Q: What is the target, and where does the binder sit?

A: It is a FlgN family protein from Desulfonatronospira. A 92-residue minibinder lies along its helices and a connecting loop.

Q: The target sequence is: MKDGPACLDIALELGREELTHLQEANLDEAERLSLKRKDVMDRAFAAPPVQEKDEFLEKLDRLQNLQNRITASARELHATLSQELKKIRTENKRFTGYRKASTVTPMFNAKLHKKG

The starting binder is: MIIRILKKILKWLEEIEDEDDDDDDYDYAQVTFLLRLLYAIIRYAQRYYGDGYKKFKKEYEKIAKEPPSKKDLRKELMRLAEELLEEIEKAQ

Backbone model:
């Protein structure tokens, strides 16, 4: 089983890839990576605290910064797509899939913590 | 450093708007990410600073058991993070 810092390295890599796909408007791949990153993060946060806490905490700090960039990029893309859809007035091109994948899972729900 | 991460959590929570009516789920995703991050910080504080921080884990678990609306969750997280930061800063 990978330790917490190793899981954070994986989460950071997944997040950097996710950001690239968001910048390229590749929403399906960004959504896939976001779900994987969430799962890896949950594993990192469930792992026992490591002896060298500074390594883990430094990676958390980097992950925090990366999350901010991902959220900003996703919000900007959604605004751009929404504006273009209003201009064309096409019926069903929506950013709904990515937003729901990002927000629908209450990961810190009591039921999830009991399993975890 | 735990203090630096906590201050960033508070800054982000302050920058998130409380409005629900524009249906922007990205703010809720951001708050739930910060909730997970705060949990990790509480676990580390308890492990490395002692059982005096166990109360923060209990408060976290109450929030996670019955998560409130986005607006209320943001406010509860700000309160919890502020209290934890104050406790850590007092111990220095």
């Amino acid at each position: 089983m990978k330790d917490g810092p190793a899981c954070l390295d994986i989460a950071l890599e997944l997040g950097r890839e996710e950001l690239t796909h968001l910048q390229e408007a590749n929403l399906d791949e960004a959504e896939r990576l976001s779900l994987k990153r969430k799962d890896v993060m949950d594993r990192a946060f469930a792992a026992p605290p490591v002896q060298e806490k500074d390594e883990f905490l430094e990676k958390l700090d980097r992950l925090q910064n990366l999350q901010n960039r991902i959220t900003a990029s996703a919000r900007e893309l959604h605004a751009t797509l929404s504006q273009e859809l209003k201009k064309i007035r096409t019926e069903n091109k929506r950013f709904t899939g990515y937003r729901k994948a990002s927000t629908v899972t209450p990961m810190f729900n009591a039921k999830l913590h009991k399993k975890g | 450093m735990i203090i630096r991460i906590l201050k960033k959590i508070l800054k982000w929570l302050e920058e998130i708007e409380d409005e629900d009516d524009d249906d922007d789920d990205y703010d809720y995703a951001q708050v739930t990410f910060l909730l997970r991050l705060l949990y990790a910080i509480i676990r580390y504080a308890q492990r490395y600073y002692g059982d005096g921080y166990k109360k923060f884990k209990k408060e976290y678990e109450k929030i996670a058991k019955e998560p409130p609306s986005k607006k209320d969750l943001r406010k509860e997280l700000m309160r919890l993070a502020e209290e934890l930061l104050e406790e850590i800063e007092k111990a220095q």

How do they meet?

A: Binder helices 1 and 2 cover a nonpolar patch including target M41, F45, L57 and L60, flanked by polar residues. All structures and effects on binding here are computed predictions, not measurements.

Q: Each step changes the best design so far. What does I5→M do?

A: The predicted effect is negative. In helix 1, methionine keeps isoleucine's contact with target D61 but trades target L57 for L60. The binder shifts, and its R43 loses a backbone hydrogen bond to target A46.

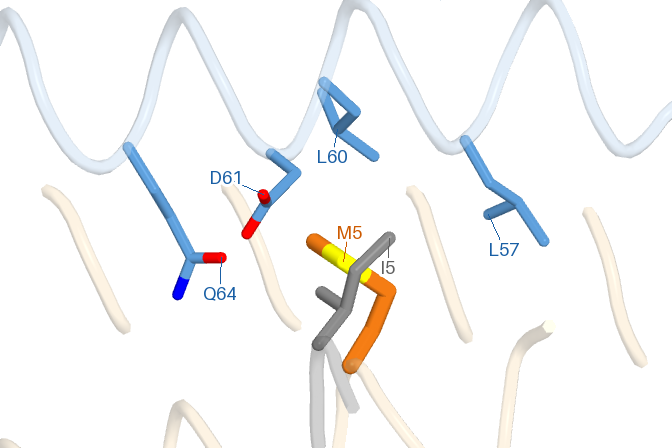
I5→M is shown with target L57, L60, D61 and Q64, with the old side chain gray, the new orange and the target blue. In every panel, a dashed line is a polar contact in that particular model; the discussion ignores those that don't recur across predictions.

Q: And R4→Y?

A: It comes out far behind in the prediction. Arginine forms salt bridges with target E58 and D61, which neutral tyrosine cannot replace. The variant has no reliable placement, so that explanation is an inference.

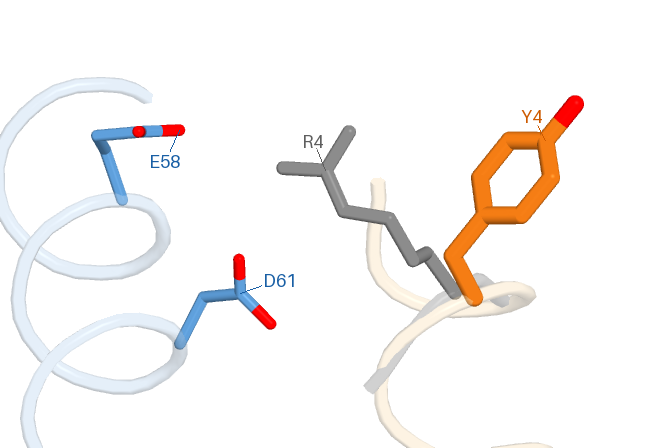
R4→Y is overlaid on the earlier pose beside target E58 and D61.

Q: What about Y39→R, in helix 2?

A: The prediction is essentially unchanged. Tyrosine grazes target F108, while arginine, in a shifted pose, brushes target F45 and A46. Neither seems to contribute much.

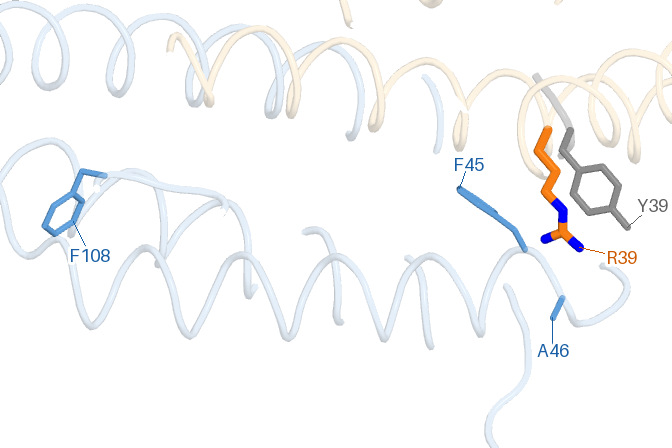
Y39→R appears with target F45, A46 and F108.

Q: How do I5→L, F33→Y, L35→K and K65→N fare together?

A: They come out behind in the prediction. Binder L5 adds target L60, while binder Y33 hydrogen-bonds to target Q64 but loses L63. The other two make no lasting contact. Lost nonpolar packing may matter, but no change is isolated.

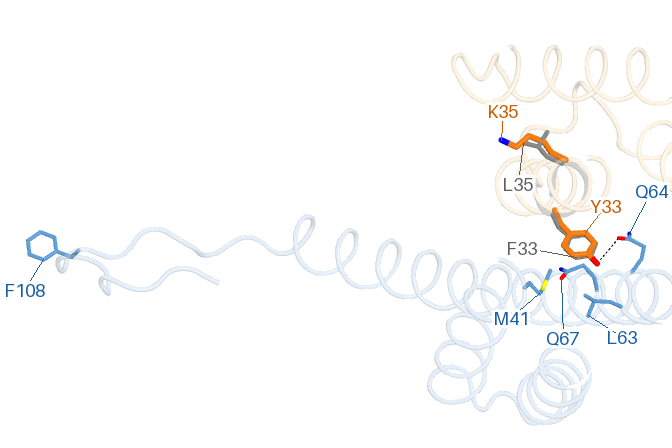
F33→Y and L35→K appear with target M41, L63, Q64, Q67 and F108.

Q: What does R43→K do?

A: The predicted effect is strongly negative. Arginine hydrogen-bonds to the backbone of target F45, A46 and A47; with lysine, no dependable pose emerges. The charge is retained, so arginine's branched set of hydrogen-bond donors probably matters.

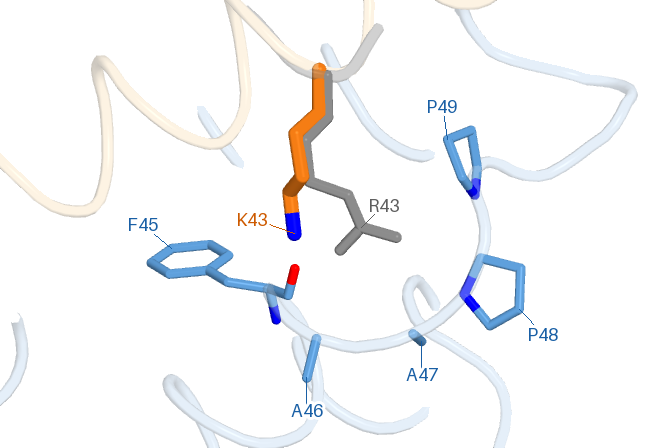
R43→K is overlaid on the earlier pose beside target F45 through P49.

Q: And F33→Y, Y44→F and Y48→F?

A: This step falls far behind in the prediction. It adds a hydroxyl near target M41 and L63 and removes two that can bond to target V50's backbone. The resulting pose is too uncertain to reveal the cause.

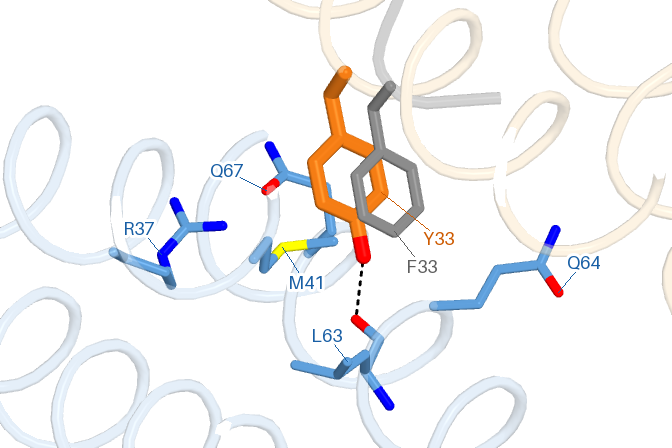
F33→Y appears with target R37, M41, L63, Q64 and Q67.

Q: What about D21→K, Y44→F and R47→K?

A: They come out ahead in the prediction and are carried forward. Binder F44 gives up the bond to target V50 and lies against target K53, F56 and now L57, plausibly suiting a nonpolar ring. Binder K47 preserves the backbone bond to target P49, and loop position 21 stays off the interface. No single change can be credited.

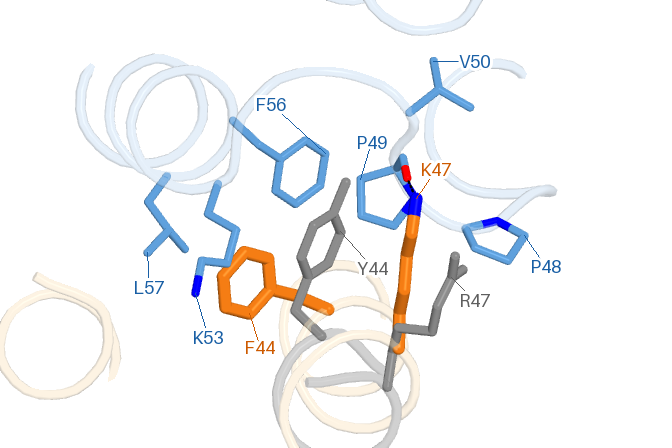
Y44→F and R47→K appear with target P49, V50, K53, F56 and L57.

Q: How does A40→I fare?

A: Its predicted effect is strongly negative. Alanine sits against target F45 and L60. Isoleucine also reaches target F56, but binder R36 and R43 lose contacts, suggesting that its bulk props the helix away.

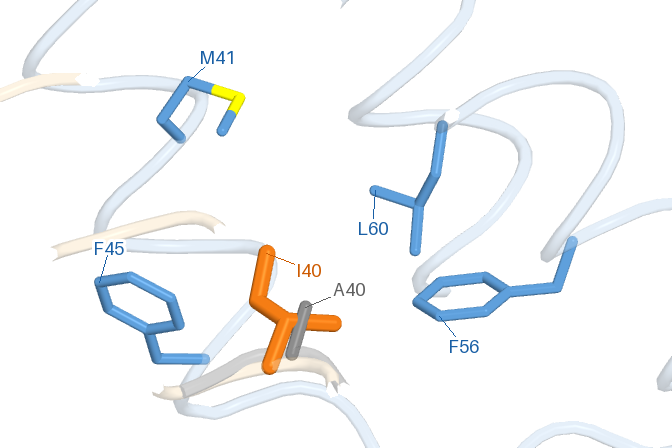
A40→I appears with target M41, F45, F56 and L60.

Q: And A40→M?

A: It comes out behind in the prediction. Methionine still meets target F45 and L60, while binder R36 and R43 lose packing. Its flexibility may make it less disruptive than branched isoleucine in a tight space.

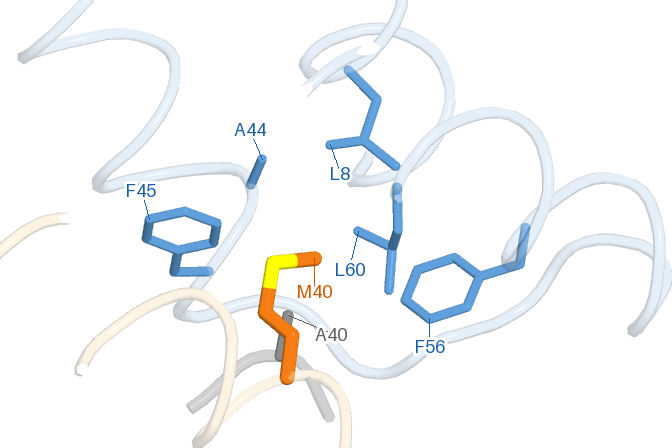
A40→M appears with target L8, A44, F45, F56 and L60.

Q: What do D23→E, D27→N and A40→Y do?

A: Together they land far behind in the prediction. Both binder aspartates give up salt bridges to target R75, and binder Y40 keeps target F45 but loses L60 as the pose moves. Lost charge pairing and crowding could both contribute.

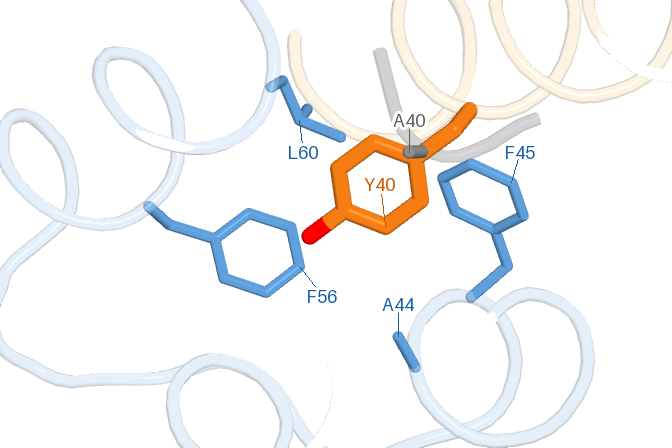
A40→Y appears with target A44, F45, F56 and L60.

Q: What about L37→F?

A: The predicted effect is neutral, so leucine stays. Phenylalanine extends the packing from target L60 and Q64 to M41, L63 and Q67. However, binder F33 loses target L63 and Q64, so the rings may compete for one surface.

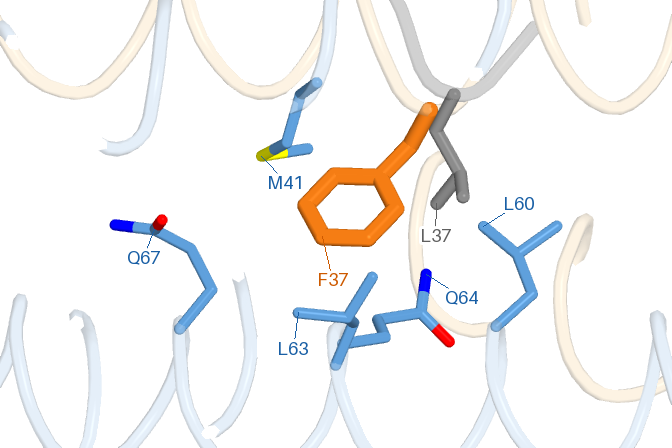
L37→F appears with target M41, L60, L63, Q64 and Q67.

Q: And R4→G, Q30→E, F33→Y and K47→E?

A: The combined predicted effect is strongly negative. Glycine removes the salt bridge to target D61, and binder E47 loses the backbone bond to target P49. Binder E30 pairs with target R75 and binder Y33 gains hydrogen bonds, apparently without compensating.

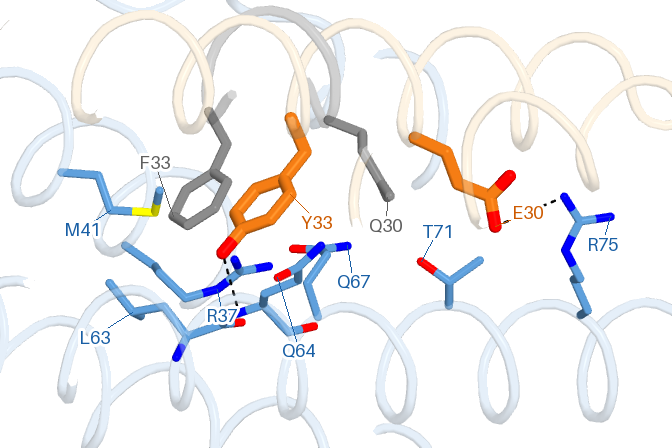
F33→Y and Q30→E appear with target M41, L63, Q64, Q67, T71 and R75.

Q: What does Q30→L do?

A: The predicted effect is positive, and it joins the best design so far. A hydrogen bond to target T71 gives way to packing against target Q67. The binder resettles, bringing its I5 against target L60 and its A29 into a hydrogen bond with target K38. Leucine may allow a better overall fit.

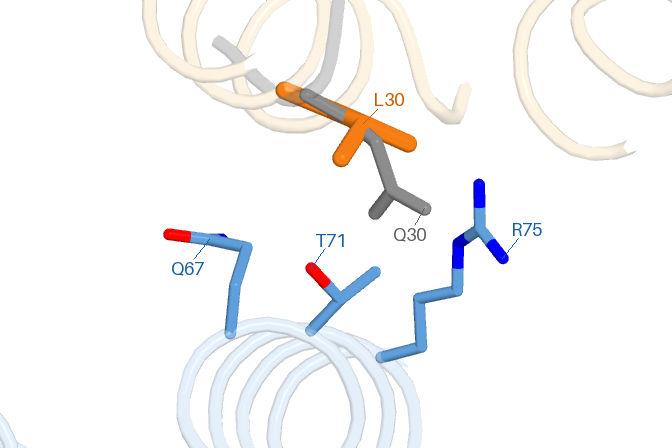
Q30→L appears with target Q67, T71 and R75.

Q: How about F33→V, L37→I and K47→S?

A: They come out far behind in the prediction. Valine loses target L63 and Q64, isoleucine trades target L60 for L63, and serine only skims target P49. Reduced reach along helix 2 is a likely cause.

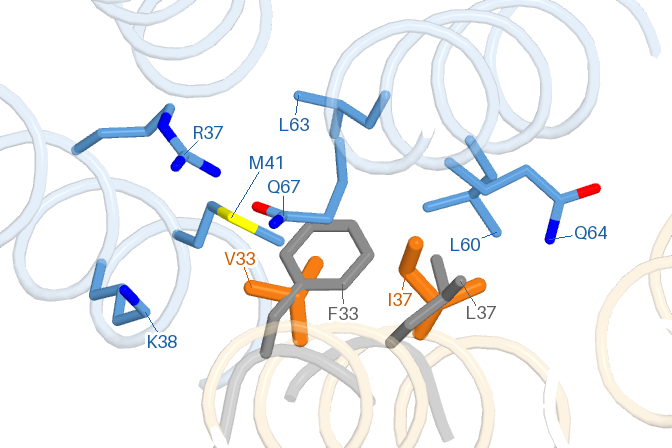
F33→V and L37→I appear with target M41, L60, L63, Q64 and Q67.

Q: And L30→N, Y39→H, E83→D and I88→V?

A: Here the predicted effect is strongly negative. Asparagine replaces leucine's packing on target Q67 with hydrogen bonds to Q67 and T71, and histidine scarcely reaches target F45, where tyrosine now rests. The two helix 4 changes lie off the interface. The cause remains unresolved.

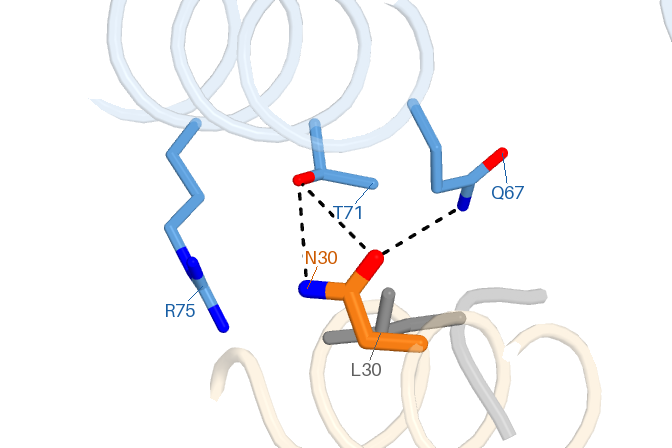
L30→N appears with target Q67, T71 and R75.

Q: What about L34→Q?

A: It finishes far behind in the prediction. Leucine has no persistent target contact, and glutamine merely brushes target Q64. Yet the pose moves and binder L30 loses target Q67, so leucine may support the binder's own core.

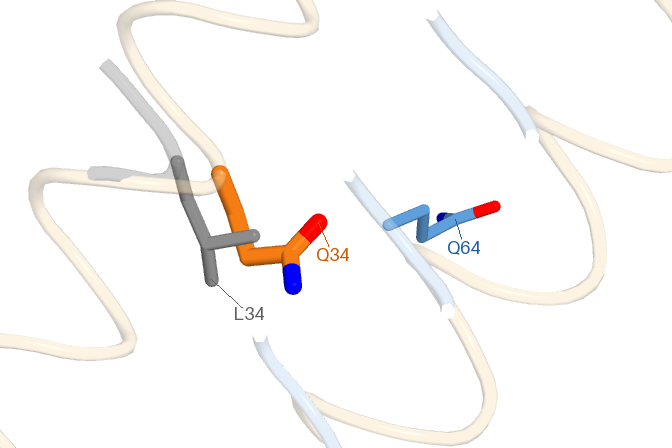
L34→Q appears with target Q64.

Q: How do D25→E, Y26→L, Y39→H and A40→G fare?

A: They come out ahead in the prediction and are kept. Binder L26 adds target R75 to its contacts with A74 and H78, while binder E25 stays unengaged. Binder H39 both packs against target F45 and bonds to its backbone. Glycine gives up most of alanine's packing, perhaps letting histidine approach, though their contributions cannot be separated.

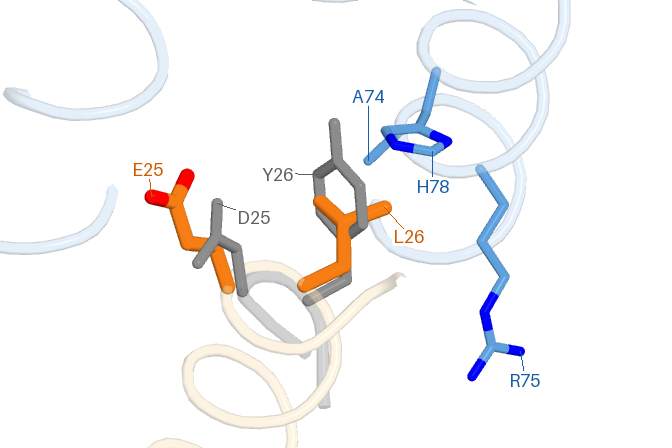
Y26→L and D25→E appear with target A74, R75 and H78.

Q: Which design is best overall?

A: The one carrying D21→K, D25→E, Y26→L, Q30→L, Y39→H, A40→G, Y44→F and R47→K. It comes out far ahead of the start in the prediction, with a confidently modelled interface.

Its sequence is: MIIRILKKILKWLEEIEDEDKDDDELDYALVTFLLRLLHGIIRFAQKYYGDGYKKFKKEYEKIAKEPPSKKDLRKELMRLAEELLEEIEKAQ

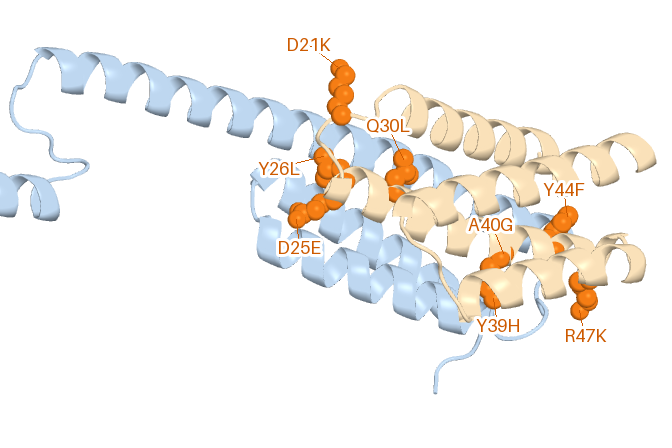
The final complex shows the target in pale blue, the binder in pale orange and changed side chains as orange spheres.

Q: What does this target want from a binder?

A: The predictions favor a nonpolar face on helix 2: leucine at 30 against target Q67, phenylalanine at 33 against target M41 and L63, and leucine or phenylalanine at 37 against target L60. Binder L26, H39, G40 and F44 also fit, though their support comes only from combined changes. On helix 1, isoleucine is preferred to methionine at 5.

Around that face, they favor polar anchors, most clearly binder R4 beside target D61 and binder R43 along the backbone of target F45 and A46. The best design also pairs binder D27 with target R75, binder R36 with target D42, and binder K47 with target P49's backbone.

They disfavor bulk at binder position 40, glutamine in place of leucine at 34, and loss of the arginines at 4 and 43, even to lysine at 43. An added contact seems to help little when it costs neighboring residues theirs.